The surface covered by this nanobody is a largely helical patch on the Transposase IS110-like N-terminal domain-containing protein from Actinomycetes. The structures and binding effects described here, however plausible, are computed rather than measured.

Target sequence: MIYRGCLHVPRMIVGVNTHKDEHVAVVVDKLGVRIGQRNLPTTNTGYVGLEHWASSLGEIDAFGVEGTGSYGAGLARFLRSQGHKVIEVNRPDRSARRRLGKSDAL

Starting nanobody: EVQLQASGGGLVQPGGSLRLSCAASGITSGILKMSWYRQAPGKQREVVATIYNFGLPGYQDSVEGRFTISRDMAKNTVYLQMNSLKPEDTAVYFCNARVRLREAEDYWGQGTQVTVSS

A model of the two together, with the target as the first chain:
Amino acid sequence: MIYRGCLHVPRMIVGVNTHKDEHVAVVVDKLGVRIGQRNLPTTNTGYVGLEHWASSLGEIDAFGVEGTGSYGAGLARFLRSQGHKVIEVNRPDRSARRRLGKSDAL
Amino acid sequence: EVQLQASGGGLVQPGGSLRLSCAASGITSGILKMSWYRQAPGKQREVVATIYNFGLPGYQDSVEGRFTISRDMAKNTVYLQMNSLKPEDTAVYFCNARVRLREAEDYWGQGTQVTVSS
């Protein structure tokens, strides 16, 4: 087993906003710079696609997944089954944003 | 505890095909997925294709539609069929297995050279 290659690979965190029918994954490096973004379906095929795509961009330290007890539960279970660290990420003030969006329907 | 042996590399013209093989031996019951990676001179090693233990594949965008990963479960062997090869596919290709022991760990095979040139 050779670990030398890992020292030169960008280390990244994957943040995932979860929805009923799709997940939006954003990959950031250790400086917070966005490296890539991709939408993937909320299905087993989508979970495979998300993990494989994110892994192609660099070495993943952790996934930050929204709603691991709700829309993100399937993804979280899949990622943990593959040995990834999954951290639950709470959405900032979603109720206020939803209210503003509805009142602004304009 | 998992040993991986990759083979099938070679020299081929653009548009040609090659088939890589990766045979797994040792204690293989904990394999979660097997992948092909590649590394070109001066570049980072990158994942090319993966097959998960439940049978679904994943592909890098640049090879999807041209490469096909498959598995022969009886032989514990993973194949990468590479069609429509391009010069940018030139690299050393490595087989990897991610294995659940106490934690998930990666095991690597020796590289096999693929060269696509006129």

Numbering runs sequentially along each chain and follows no antibody scheme. Initially, the binder's CDR2 loop lies across target Val48, Glu51, His52 and Phe78, while CDR1 and CDR3 converge on target Gln82. All replacements are in the binder, and each variant derives from the current lead, the best design so far.

Gly58Ala replaces a glycine whose backbone hydrogen-bonds to target His52. The variant is predicted to bind better and becomes the current lead. Ala58 rests against the histidine in place of that bond, suggesting that a methyl group fills a small gap.

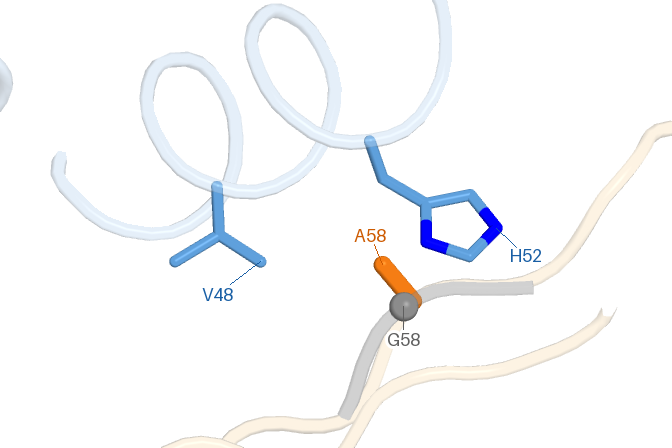
Gly58Ala beside target Val48 and His52, with the old residue gray, the new orange and the target blue. Each close-up shows one of several predicted models, with close polar atoms joined by dashes; only those that persist from model to model count as bonds in the text.

Ala58Tyr + Tyr59Gln alters that alanine and a tyrosine grazing target His52. The modelled binder holds on far more loosely than the current lead. No reliable binding geometry emerges, though crowding at position 58 is plausible.

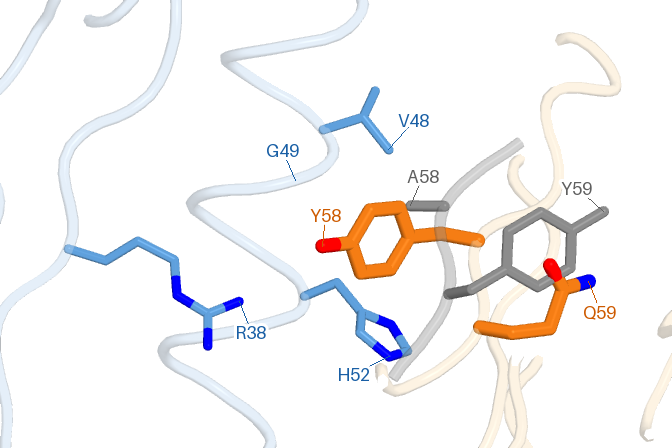
Ala58Tyr + Tyr59Gln with target Arg38, Val48, Gly49 and His52.

Tyr59Thr + Arg98Tyr replaces the same tyrosine and an arginine hydrogen-bonded to the backbone of target Gln82. Grafting the pair onto the current lead greatly loosens its predicted grip. The complex is uncertain, so loss of the arginine's bond is only a possible cause.

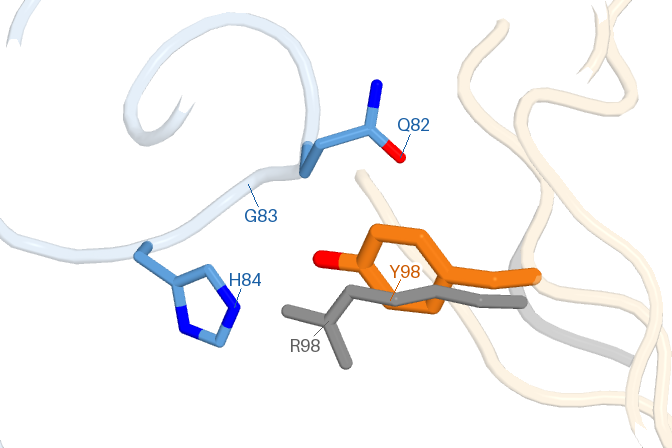
Arg98Tyr with target Gln82, Gly83 and His84.

In Asn53Arg + Pro57Ile + Ala58Ile, the asparagine has no stable partner, the proline brushes target Val48, and the alanine meets target His52. Computed affinity turns out much lower. The binder cannot be placed reliably, perhaps because branched isoleucine needs more room than alanine.

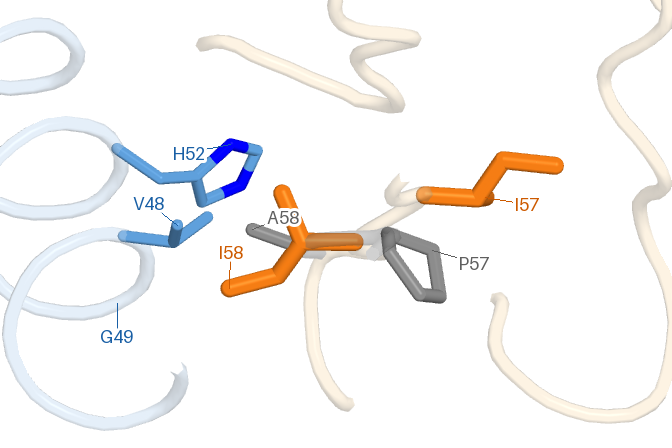
Pro57Ile + Ala58Ile with target Val48, Gly49 and His52.

Lys33Thr + Tyr52Asn + Phe54Trp changes a lysine salt-bridged to target Glu51 and two rings lying against target Val48 and Phe78. The tyrosine also touches target Gln82 and hydrogen-bonds to target Glu51. The binder is expected to show a large loss in affinity. No dependable arrangement results, possibly because the glutamate loses both partners.

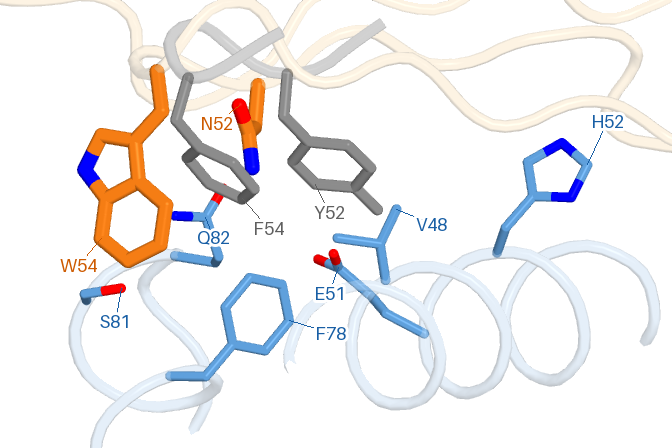
Tyr52Asn + Phe54Trp with target Val48, Glu51, Phe78 and Gln82.

Tyr52Ile + Leu56Lys + Pro57Phe replaces that tyrosine, a leucine against target Asn44 and Val48, and the proline skimming that valine. This variant is predicted to bind far worse. Its contacts are unresolved, but isoleucine cannot supply the tyrosine's hydrogen bond, and lysine probably suits the nonpolar valine poorly.

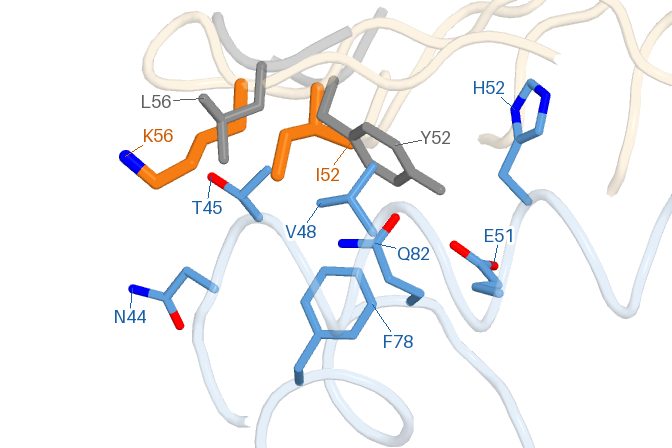
Tyr52Ile + Leu56Lys with target Asn44, Val48, Glu51 and Phe78.

Pro57Thr + Ala104Val changes two marginal contacts, proline with target Val48 and alanine with target Gln82 and Gly83. The modelled binder holds on more tightly than the current lead, and both replacements are kept. Thr57 remains marginal, whereas Val104 settles against target Gly83. Covering the exposed backbone at glycine may help, although neither replacement is tested alone.

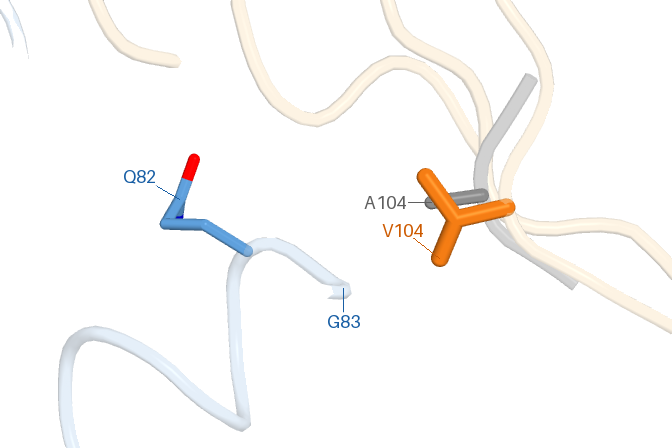
Ala104Val with target Gln82 and Gly83.

Tyr52Trp + Leu56Phe + Tyr59His alters the tyrosine bonded to target Glu51, the leucine on target Asn44 and Val48, and the tyrosine near target His52. Grafting these onto the current lead sharply weakens its predicted grip. No trustworthy geometry emerges; tryptophan may not fit the space that binder Tyr52 occupies.

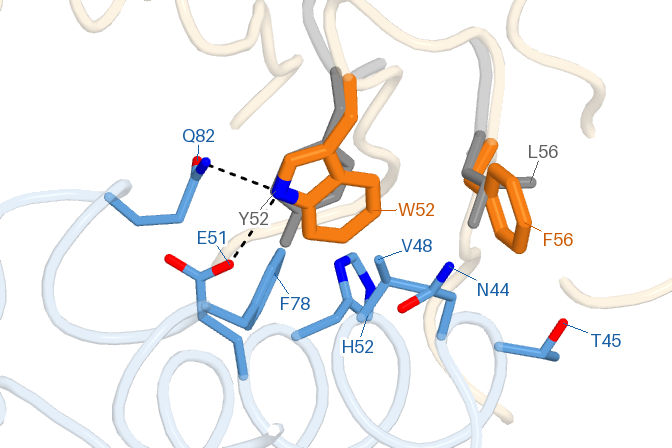
Tyr52Trp + Leu56Phe with target Asn44, Val48, Glu51 and Phe78.

Thr28Ile + Phe54Asn + Asp106Asn replaces the phenylalanine against target Val48 and Phe78, along with two residues lacking stable contacts. Computed affinity turns out higher, and all three are carried forward. Asn54 only grazes the ring's former partners, the other two remain unengaged, and binder Val47 loses contact with target Ser55. However, binder Tyr52 gains hydrogen bonds to the backbone of target Val48 and His52, and binder Asn53 bonds to target Gln82. Removing the ring may let the loop settle, but the gain belongs to the combination.

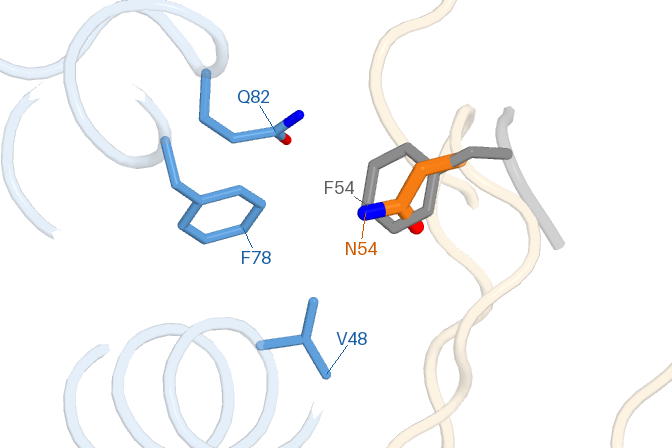
Phe54Asn with target Val48, Phe78 and Gln82.

Leu56Phe alone enlarges the residue lying on target Asn44 and Val48. The binder is expected to lose affinity relative to the current lead. Phenylalanine keeps both partners and adds target Thr45, so the contacts do not explain the loss; leucine's shape may simply fit better.

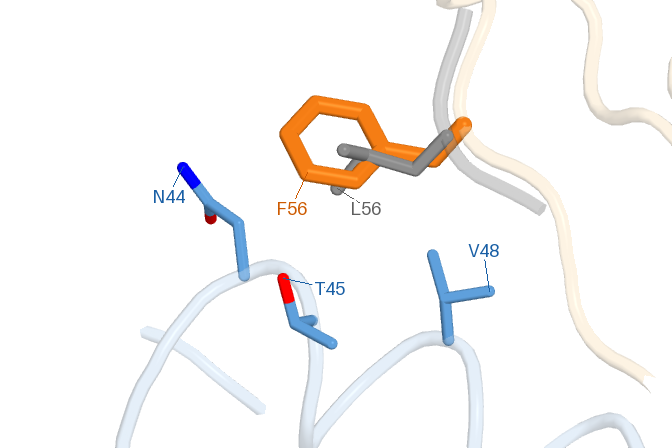
Leu56Phe with target Asn44, Thr45 and Val48.

Gly30Ser changes a CDR1 residue with no lasting target contact. The variant is predicted to bind about equally and is not retained. Serine also finds no partner, which probably explains the tolerance.

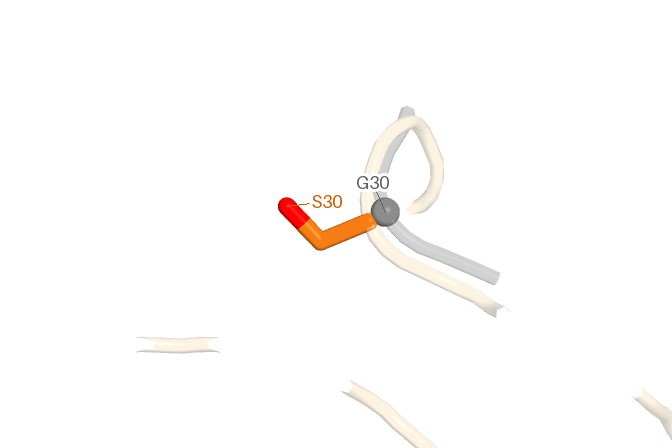
Gly30Ser, with no target residue near enough to draw.

Leu32Ile + Lys33Arg + Leu56Tyr alters the respective partners of target Gln82, Glu51, and Asn44 and Val48. The modelled binder holds on far more loosely than the current lead. Those contacts survive, including the salt bridge, and Tyr56 adds target Thr45, but binder Asn53 loses its bond to target Gln82. A ring at position 56 may again be unfavorable, though the CDR1 replacements could contribute.

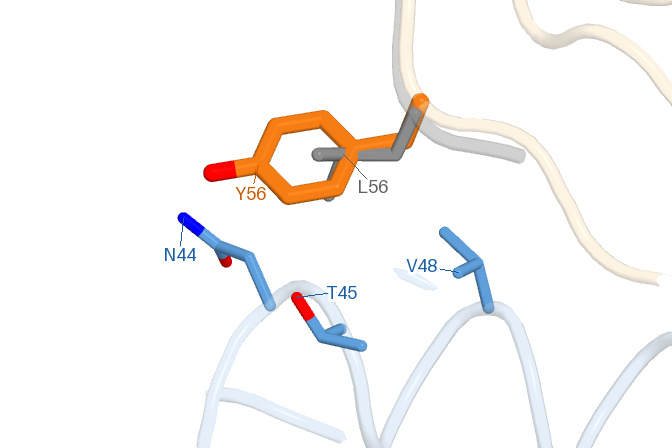
Leu56Tyr with target Asn44, Thr45 and Val48.

Gly30Ser + Glu103Gly involves two residues without stable target partners. Grafting them onto the current lead leaves its predicted grip about the same, and neither is kept. Both positions stay unengaged, suggesting that this CDR3 charge matters little.

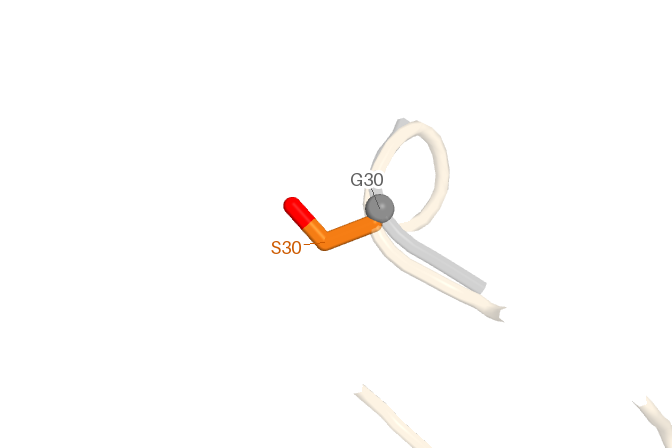
Gly30Ser, with no target residue in range.

Gly30Ser + Glu105Val pairs the serine with replacement of another unengaged glutamate. Computed affinity turns out essentially unchanged, and the current lead stands. Neither new residue makes steady contact, so the valine presumably has no target surface to cover.

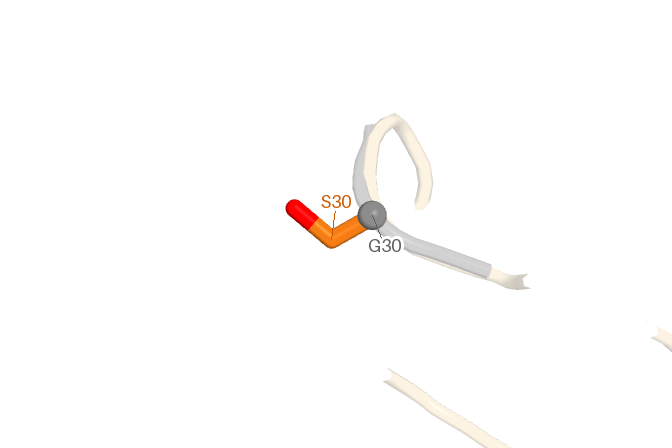
Gly30Ser, without nearby target residues.

Leu56Thr + Ala58Tyr + Tyr59Glu changes the leucine on target Asn44 and Val48 and both residues beside target His52. The binder is expected to show a large loss in affinity. Thr56 retains only the valine, Glu59 has no stable partner, and Tyr58 spreads over target Val48, Gly49 and His52. Binder Tyr52 loses its bonds to the target backbone, and binder Asn53 its bond to target Gln82, as though the new ring wedges the loop away.

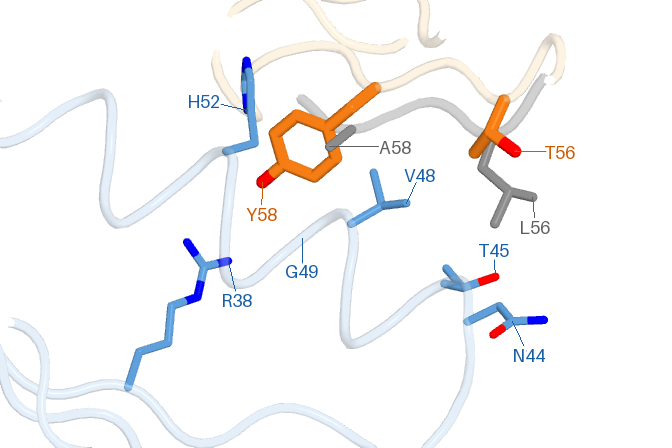
Leu56Thr + Ala58Tyr with target Asn44, Val48, Gly49 and His52.

Glu105Val alone replaces a glutamate with no steady hold on the target. The variant is predicted to bind about equally and is set aside. Valine is likewise unengaged, consistent with a position outside the interface.

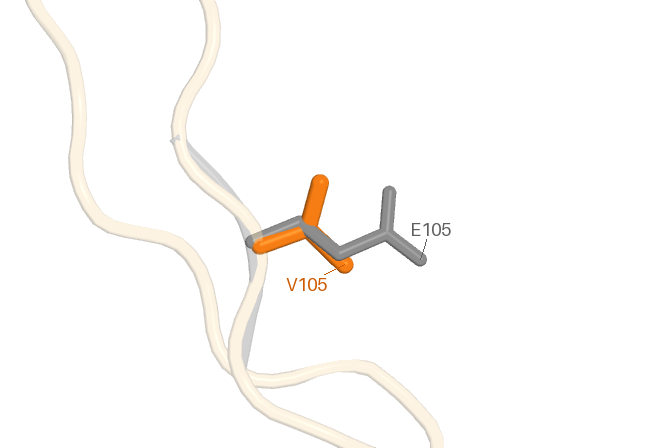
Glu105Val, with no target residue close enough to show.

Tyr59Thr + Arg98Thr revisits the tyrosine grazing target His52 and the arginine bonded to the backbone of target Gln82. The modelled binder holds on more loosely than the current lead. Thr59 still grazes the histidine, but Thr98 loses contact, probably because it is too short. The bonds from binder Tyr52 to the target His52 backbone and from binder Asn53 to target Gln82 also disappear.

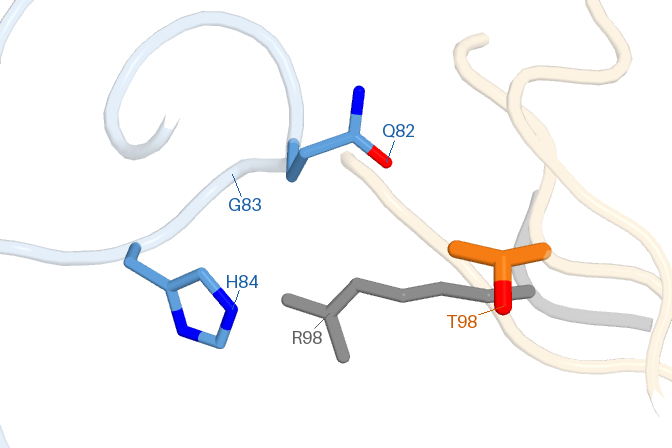
Arg98Thr with target Gln82, Gly83 and His84.

Asn54Val + Ala58Asp + Tyr59Gln alters the asparagine brushing target Val48 and Phe78 and the pair beside target His52. Grafting these onto the current lead greatly loosens its predicted grip. The binder's placement is uncertain, but burying a charge where alanine sits may be costly.

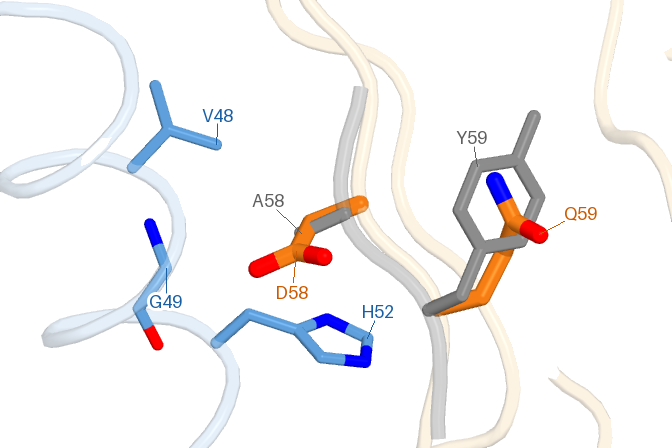
Ala58Asp + Tyr59Gln with target Val48, Gly49 and His52.

Leu32Gln + Asn53Arg + Ala58Phe replaces two partners of target Gln82 and the alanine against target His52. Computed affinity turns out much lower. Gln32 and Arg53 lack stable contacts, while Phe58 covers target Val48, Gly49 and His52. The binder shifts, bringing its framework Gln44 against target Val9, Pro10 and Gly58, and its Tyr52 loses both the bonds to the target backbone and the packing against target Glu51. Bulk at position 58 and the release of target Gln82 may both contribute.

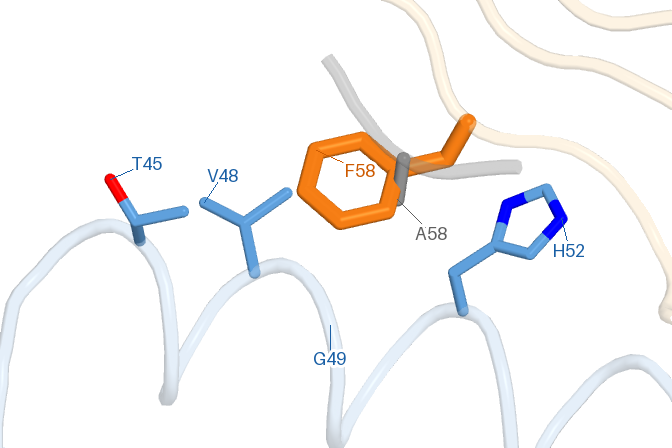
Ala58Phe with target Thr45, Val48, Gly49 and His52.

The best design overall carries Thr28Ile + Phe54Asn + Pro57Thr + Gly58Ala + Ala104Val + Asp106Asn. It is predicted to bind far better than the starting nanobody, with a confidently modelled interface.

Final sequence: EVQLQASGGGLVQPGGSLRLSCAASGIISGILKMSWYRQAPGKQREVVATIYNNGLTAYQDSVEGRFTISRDMAKNTVYLQMNSLKPEDTAVYFCNARVRLREVENYWGQGTQVTVSS

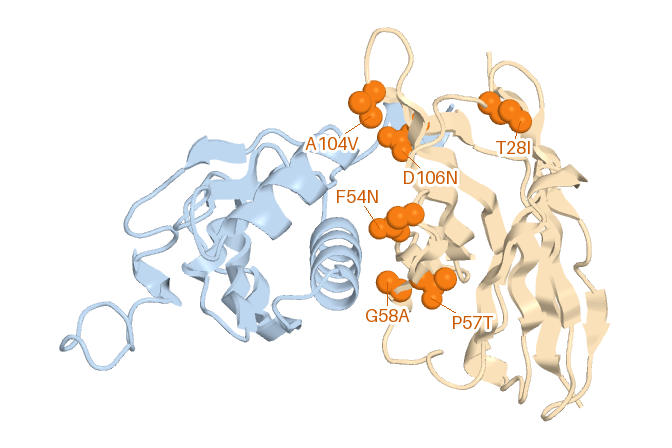
The final complex, with the target pale blue, the binder pale orange and the side chains that differ from the start as orange spheres.

The predictions favor a closely fitted CDR2 along the target helix bearing Val48, Glu51 and His52. Binder Tyr52 is central, offering both an aromatic surface and hydrogen bonds, although it is never replaced alone. Around it, the preferred binder has leucine at position 56, alanine at 58 and a positive residue at 33 opposite target Glu51, and it needs no ring at 54. Binder Thr50 bonds to target His52 and binder Asp61 pairs with target Arg38, but neither is varied.

Around target Gln82, the favored binder supplies nonpolar Leu32, hydrogen-bonding Asn53, the long donors Arg98 and Arg100 for the target backbone, and a compact hydrophobic Val104 against target Gly83. The replacements tried at binder positions 30, 103 and 105 make little predicted difference. The models disfavor rings at position 56, as well as combinations that put bulk or charge at 58 or remove binder Tyr52 or Arg98. On this surface, preserving the hydrogen-bond network appears to matter more than touching additional target residues.